The starting design is an 86-residue minibinder that lays its second and third helices against a largely helical face of the target, an NYN domain-containing protein from Alphaproteobacteria.

Target sequence: MNNLSGQDQIFRQDERVMVFIDGSNLYAAIRSLGFDFDYKKLLRYFRSQANLIRAYYFTALGDDQEYSPIRPLVDWLAYNGYAVVTKPIKEYVDPVTGHKRTKGNMDIEIAVDMMKLAPYYDHAVLFSGDGDFRSVVEVAQGQGKVVTVVSSLMTQPPMIADELRRQADYFIELNRIKEHLQRDVPQGAPGSNP

Starting design: QSLIEELRRTIREFSPVSSEREKKIIELLEMFFQFLERNKSSGGGDSRQVRAFARLLIVLLKKFGGSHPKFFKEFIDVLKEIAKSQ

Predicted structure:
Amino acid sequence: MNNLSGQDQIFRQDERVMVFIDGSNLYAAIRSLGFDFDYKKLLRYFRSQANLIRAYYFTALGDDQEYSPIRPLVDWLAYNGYAVVTKPIKEYVDPVTGHKRTKGNMDIEIAVDMMKLAPYYDHAVLFSGDGDFRSVVEVAQGQGKVVTVVSSLMTQPPMIADELRRQADYFIELNRIKEHLQRDVPQGAPGSNP
Amino acid sequence: QSLIEELRRTIREFSPVSSEREKKIIELLEMFFQFLERNKSSGGGDSRQVRAFARLLIVLLKKFGGSHPKFFKEFIDVLKEIAKSQ
């Protein structure tokens, strides 16, 4: 079996790892793959492979008075070992195109934290396929960091941008780690994420 | 360099009226200034890293340009010059 990378040595036991999760990107990817993702197993995996310093989950949230399907997960993550970074979703009119757009993208927040926290990690794990992160990866690498990108070529369309995959030191295909991160028990069981 | 001074001056003029999202962009620009000063202090040898950081800022500024498109256009033009420099 290929482990998460096809190589047994992605992570070293003593290296400091920080995980940065682009929440909406990952949520879309695992839904597309039919993946009943276990966020508790994710933490256990990284703790078993390296010195996991912190796992960050970045997402924008809708209005507090409106239902958001991601909010139960966000609440669970906050109580179960994740550092959750949120901001409100906002609508605006693009001054160039005139179309309504939302400001729910967390790229700046992720980029700022990856660069600000660089002194405290040796290896960043980025859960996103967005090509806009290629330059973030390149900057981190220039600071002497290893960067692993986790996304999927097996969604339709592929969620991983080619330039991001090529820039990363390692790429992990989500569909190939499904058996390791798939929920073992029925949804709603005690201690499981929503 | 005159490009660095222009960026610093523009950040000072922009900061008093910026939104929360634009404050995050300012933070990123401040980190870029610190990176430039450190790179110059260590002998100025790693122009690839300076160019990579400039490209990162261009991508993010275009994506989150907001209510001040003229202001961000000037920054993007300066960053493009930096990204092309040797």

From the binder's helix 2, Ile25, Leu28 and Met31 cover target Ile108, Val112 and Met115. From helix 3, Phe53, Leu56, Leu60 and Phe64 extend this nonpolar contact across the target surface from Val139 to Ile108. Salt bridges join binder Glu27 to target Lys116, binder Arg55 to target Glu138, and binder Lys63 to target Asp107 and Asp132.

All structures and binding outcomes here are computer predictions, not measurements. Each candidate makes one or more changes to the parent, the best binder so far, and is compared with it.

## Candidate 1: position 12

What does p.Arg12Ala do in helix 1?

Result: Predicted affinity stays about the same. Neither the long, charged arginine nor the small alanine makes steady contact with the target, so there is little at the interface to gain or lose. The parent stands.

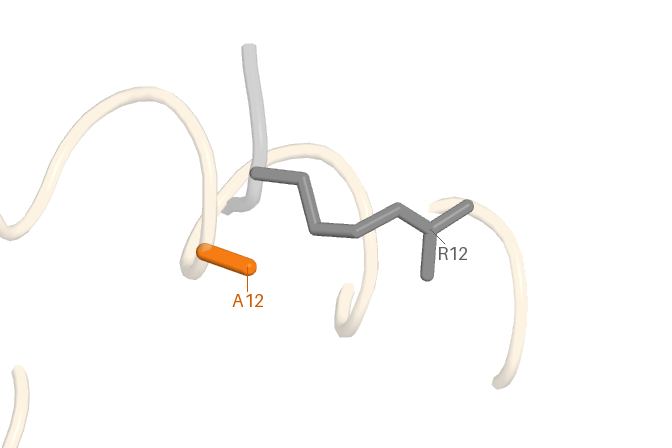
The p.Arg12Ala change, with no target residue near enough to draw; close-ups show old side chains in gray, new ones in orange and target residues in blue. The close-ups each come from a single predicted structure, whose polar contacts are dashed; the discussion ignores those that don't recur across predictions.

## Candidate 2: positions 55 and 66

How does the binder fare with p.Arg55Tyr in helix 3 and p.Gly66Trp in a loop?

Result: It is predicted to bind far worse, and cannot be placed reliably on the target. In the parent, Arg55 pairs with target Glu138, although it also lies near the like-charged Arg134. Tyrosine cannot form that salt bridge. Gly66 has no steady target contact, but a bulky tryptophan could distort its loop. Either change may be responsible, and both are dropped.

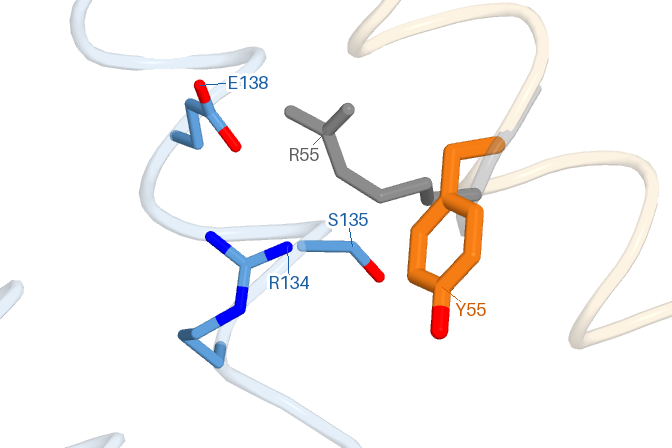
The p.Arg55Tyr change beside target Arg134, Ser135 and Glu138.

## Candidate 3: positions 21 and 64

What follows from p.Arg21Met in helix 2 together with p.Phe64Glu in helix 3?

Result: Computed binding hardly moves. Arg21 sits near the positive target residues Lys87 and Lys103; methionine removes that like-charge pairing and touches Lys87 and Ile108. Glu64 still meets target Ile108, as phenylalanine does, and adds a salt bridge to Lys103. The charges look better matched, but losing the aromatic ring may offset this. Neither change is kept.

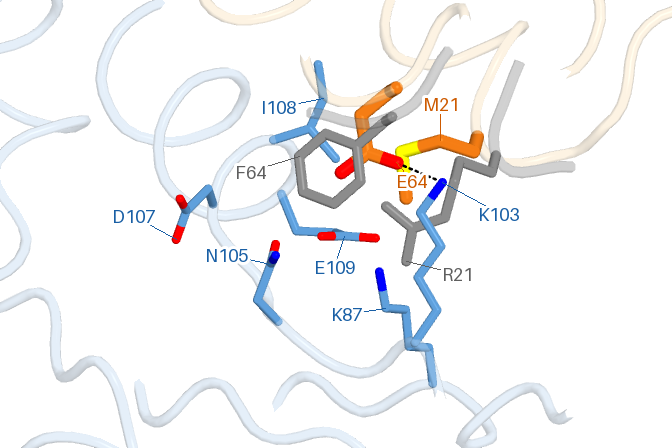
The p.Arg21Met and p.Phe64Glu changes with target Lys87, Lys103 and Ile108.

## Candidate 4: position 56

How does p.Leu56Ser in helix 3 affect binding?

Result: The change is expected to hurt. Leucine reaches target Met115, Ser135, Val136 and Val139, whereas serine touches only Ser135. The short polar side chain probably leaves a hollow over this mostly nonpolar patch. Leu56 stays in the parent.

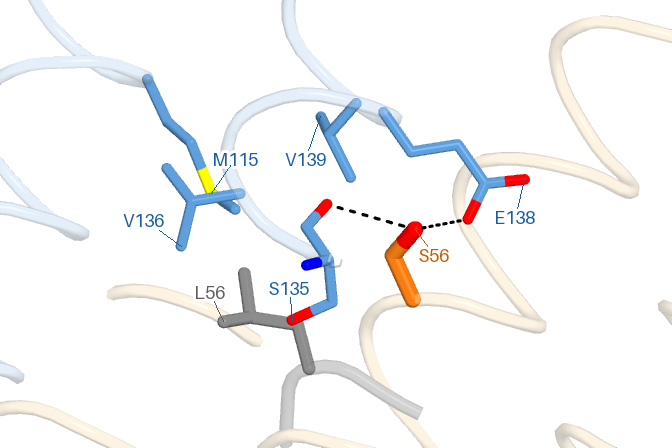
The p.Leu56Ser change among target Met115, Ser135, Val136 and Val139.

## Candidate 5: position 52

What happens with p.Ala52Val in helix 3?

Result: There is no clear difference in silico. Valine rests against target Glu138 just as alanine does, so its extra bulk finds no new partner. Elsewhere, binder Gln49 loses its hydrogen bond to the target's Gly142 backbone, Arg55 its salt bridge to Glu138, and Leu56 its contact with Met115. These losses do not show in the outcome. The parent is unchanged.

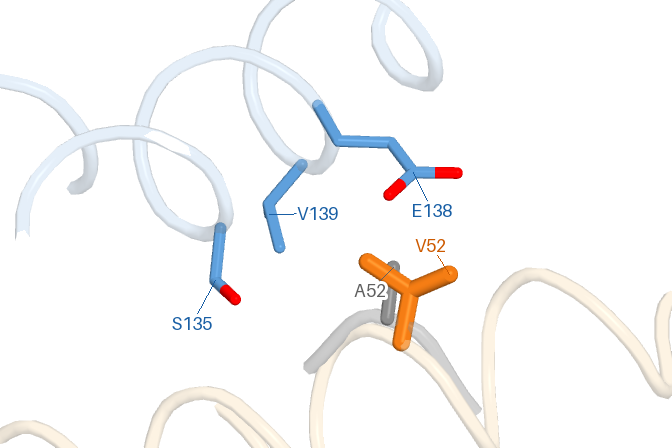
The p.Ala52Val change near target Ser135, Glu138 and Val139.

## Candidate 6: positions 56 and 63

What is the effect of combining p.Leu56Phe and p.Lys63Tyr in helix 3?

Result: Predicted affinity decreases sharply, and the model finds no trustworthy arrangement of the complex. A rigid ring may fit poorly where leucine nestles among target Met115, Val136 and Val139. Tyrosine also lacks the charge with which Lys63 pairs with target Asp107 and Asp132. The two effects cannot be separated, and the candidate is set aside.

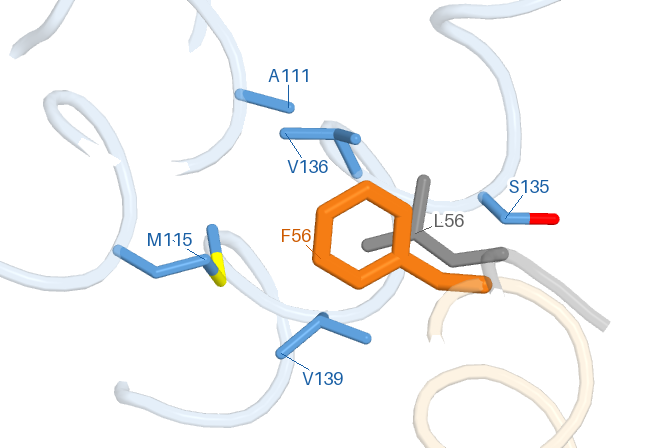
The p.Leu56Phe change with target Ala111, Met115, Ser135, Val136 and Val139.

## Candidate 7: position 53

What does p.Phe53Trp do in helix 3?

Result: This candidate outperforms the parent in silico. Phenylalanine contacts target Val139, while tryptophan reaches Met115 as well. The broader ring plausibly buries more nonpolar surface. Nearby, the hydrogen bond from binder Gln49 shifts from the target's Gly142 backbone to that of Val139. The Trp53 design becomes the parent.

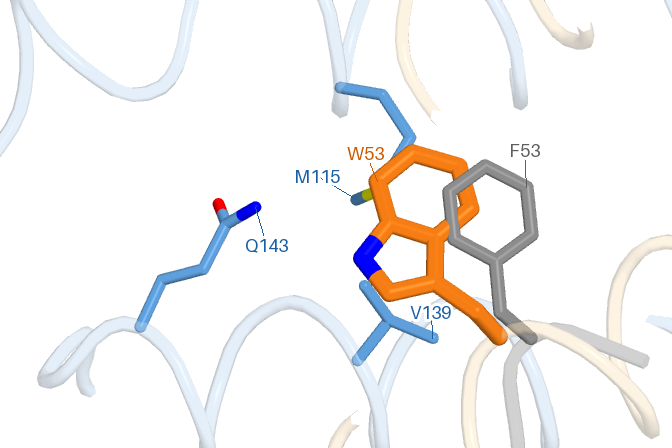
The p.Phe53Trp change beside target Met115, Val139 and Gln143.

## Candidate 8: position 49

How does p.Gln49Asn in helix 3 compare?

Result: It is predicted to bind about as well as the parent. The shorter amide still lies against target Gly142, and hydrogen-bonds to that residue's backbone instead of Val139's. Trading one backbone partner for another seems to be an even exchange. The parent keeps Gln49.

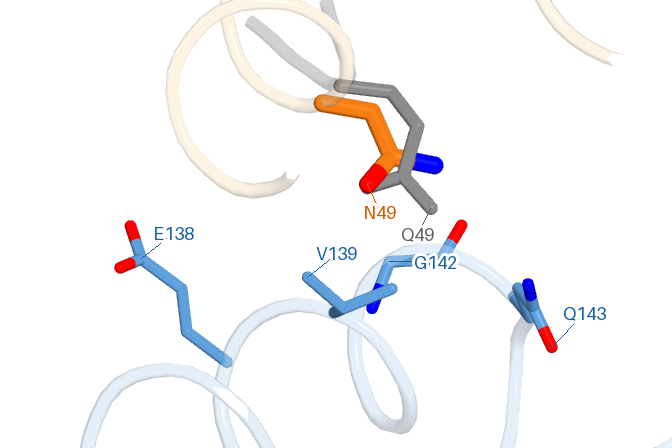
The p.Gln49Asn change near target Val139, Gly142 and Gln143.

## Candidate 9: positions 56 and 64

What comes of pairing p.Leu56Glu with p.Phe64Val in helix 3?

Result: Computed binding goes down. Glu56 gains a hydrogen bond to target Ser135 and still touches Met115 and Val136, but loses Val139. Val64 sits against target Ile108, which Phe64 only grazes in this parent. Binder Ile25 and Met31 also lose contact with Ile108 and Met115, respectively. Placing a charge in a nonpolar patch is a likely cost, though the valine may contribute. Both changes are discarded.

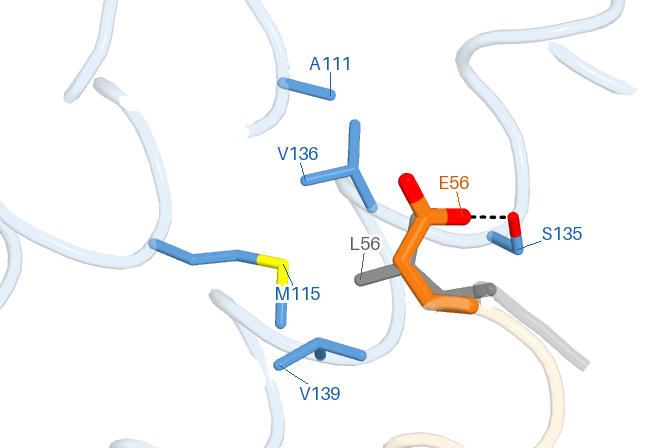
The p.Leu56Glu change among target Met115, Ser135, Val136 and Val139.

## Candidate 10: position 27

What does p.Glu27Ala mean for helix 2?

Result: The change is expected to make little difference. Glutamate touches target Val112 and forms a salt bridge with Lys116, while alanine has no steady contact. Salt bridges open to water often contribute little, which may be the case here. The parent retains Glu27.

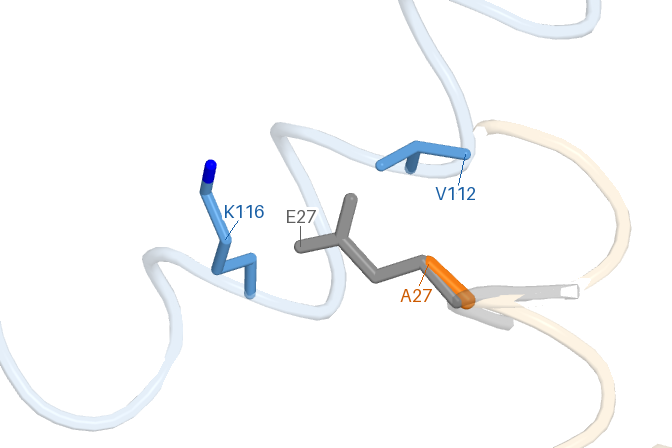
The p.Glu27Ala change opposite target Val112 and Lys116.

## Candidate 11: position 56

How does the design respond to p.Leu56Met in helix 3?

Result: Predicted affinity increases. Methionine meets the same target residues as leucine: Met115, Ser135, Val136 and Val139. The contacts alone therefore do not explain the gain, but a flexible, unbranched nonpolar chain may fit this space more closely. Met56 joins Trp53 in the new parent.

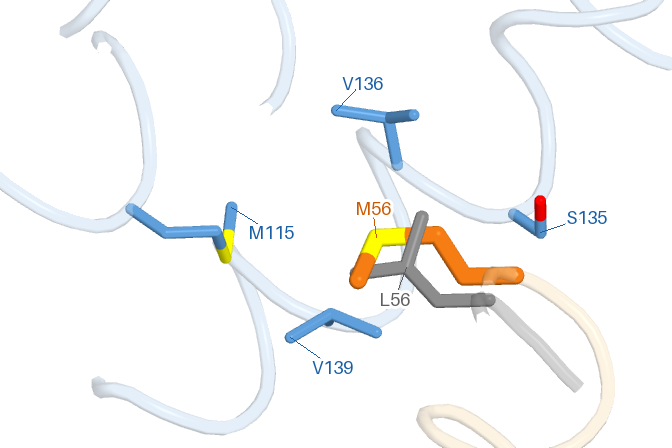
The p.Leu56Met change with target Met115, Ser135, Val136 and Val139.

## Candidate 12: position 24

What happens with p.Lys24Gln in helix 2?

Result: Computed binding holds level. Lysine lies against target Val112, and glutamine lies against Glu109 instead. The lysine makes no salt bridge in this parent, which may be why removing its charge matters little. The change is not carried forward.

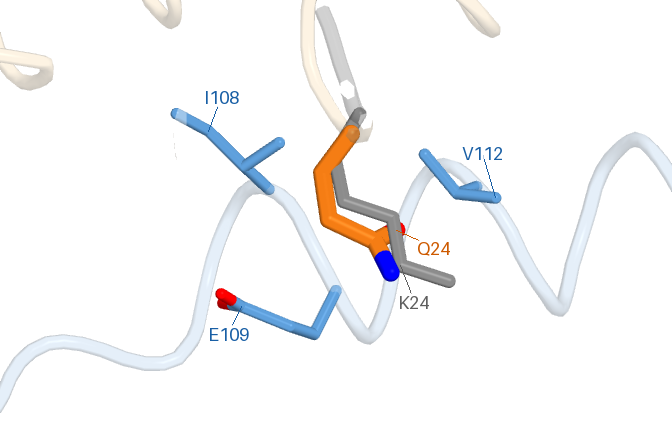
The p.Lys24Gln change near target Ile108, Glu109 and Val112.

## Candidate 13: positions 63 and 64

What do p.Lys63Ile and p.Phe64Leu do together in helix 3?

Result: The candidate performs much like the parent in silico. Ile63 gives up the salt bridges to target Asp107 and Asp132, but still touches both and adds Ile108. Leu64 preserves the Ile108 contact, and binder Arg21 gains a hydrogen bond to target Asn105. The new contacts may compensate for the lost charge pairs. This also suggests that losing Lys63's charge does not by itself explain candidate 6. The parent stands.

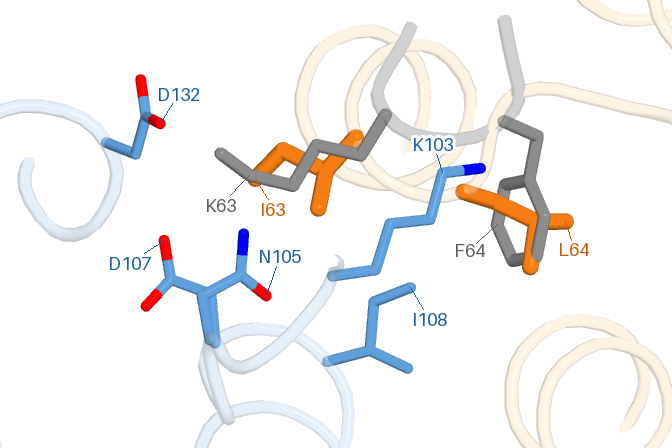
The p.Lys63Ile and p.Phe64Leu changes with target Asp107, Ile108 and Asp132.

## Candidate 14: positions 31 and 60

How does p.Met31Gln in helix 2 work alongside p.Leu60His in helix 3?

Result: Predicted affinity is essentially unchanged. Gln31 keeps methionine's contacts with target Met115 and Lys116 and adds hydrogen bonds to the Val112 and Lys116 backbone. His60 keeps leucine's contacts with target Asp107 and Ile108 and also reaches Ala111, while binder Phe64 loses touch with Ile108. The added contacts may just balance the cost of burying more polar groups. Neither change is adopted.

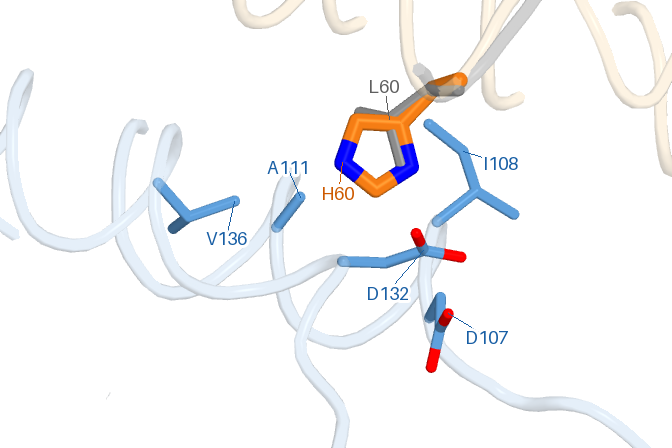
The p.Leu60His change among target Asp107, Ile108 and Ala111.

## Candidate 15: positions 41 and 49

What is the outcome of p.Ser41Ala in helix 2 with p.Gln49Asn in helix 3?

Result: The pair is expected to help. Position 41 has no steady target contact before or after, though alanine generally favors a helix more than serine does. Asn49 again moves the hydrogen bond from the target's Val139 backbone to that of Gly142, and binder Arg21 gains one to target Asn105. Asn49 alone was neutral in an earlier parent, so the gain could come from Ala41, from the combination or from the different background. Both changes enter the parent.

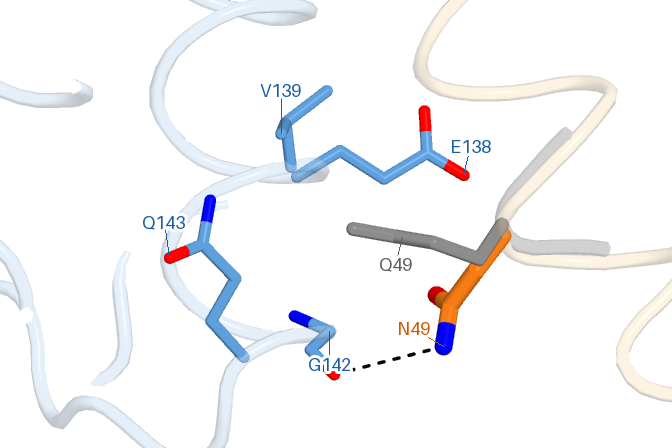
The p.Gln49Asn change beside target Glu138, Val139, Gly142 and Gln143.

## Candidate 16: positions 59 and 60

What results from p.Val59Met and p.Leu60Phe in helix 3?

Result: This candidate is predicted to bind better. Met59 lies against target Asp132, as valine does. In this parent Leu60 touches target Ile108 and Ala111, and phenylalanine extends that reach to Asp107 and Val136. Binder Lys24, Ile25 and Leu28 also come into contact with Ile108, while Arg21 loses its bonds to target Asn105 and Glu109. Fuller nonpolar packing plausibly outweighs those losses, although neither change is tested alone. Both are kept.

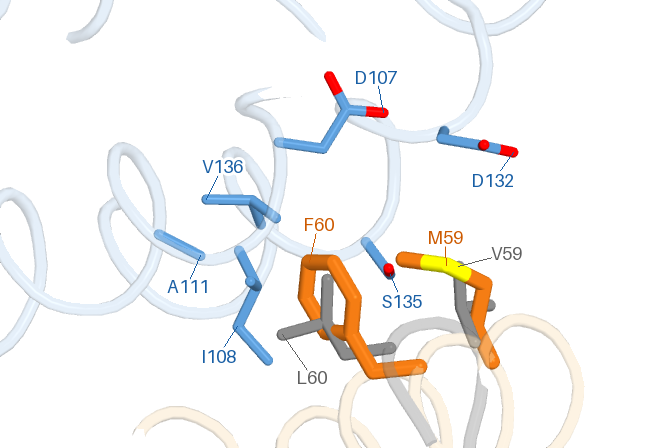
The p.Val59Met and p.Leu60Phe changes with target Asp107, Ile108, Ala111, Asp132 and Val136.

## What this target wants

Candidate 16 is the best design overall, carrying p.Ser41Ala, p.Gln49Asn, p.Phe53Trp, p.Leu56Met, p.Val59Met and p.Leu60Phe. It is predicted to bind far better than the starting design, and its interface is modelled with confidence.

Final design: QSLIEELRRTIREFSPVSSEREKKIIELLEMFFQFLERNKASGGGDSRNVRAWARMLIMFLKKFGGSHPKFFKEFIDVLKEIAKSQ

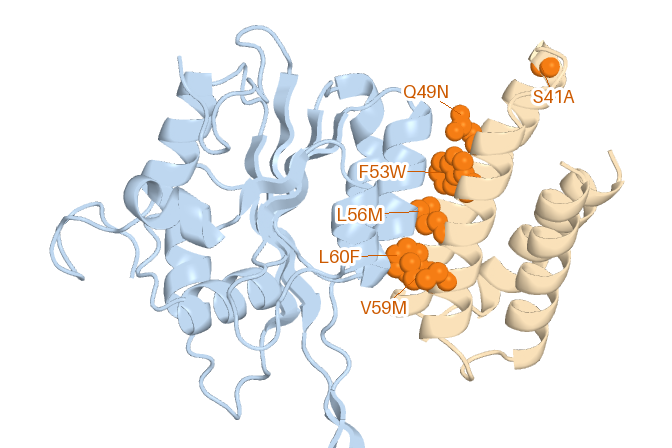
The whole final complex, with the target in pale blue, the binder in pale orange and side chains that differ from the start as orange spheres.

The predictions favor close nonpolar coverage of target Ile108, Ala111, Val112, Met115, Val136 and Val139. The clearest preferences in the binder are a broad tryptophan ring at 53 and a flexible methionine at 56. Phenylalanine at 60 is favored together with methionine at 59, while Ile25, Leu28 and Met31 supply nonpolar packing from helix 2.

Around this core, the favored design has an amide at 49 for the target's Gly142 backbone, with alanine at 41, and positive residues at 55 and 63 facing target Glu138, Asp107 and Asp132. Some of this border appears forgiving: Glu27 and Lys24 can each be replaced at little predicted cost, as can Lys63 and Phe64 when they become isoleucine and leucine together.

The predictions argue against a small polar residue at 56. They also disfavor Glu56 with Val64 and, most strongly, Phe56 with Tyr63 and Tyr55 with Trp66, although those paired changes leave the individual culprit uncertain.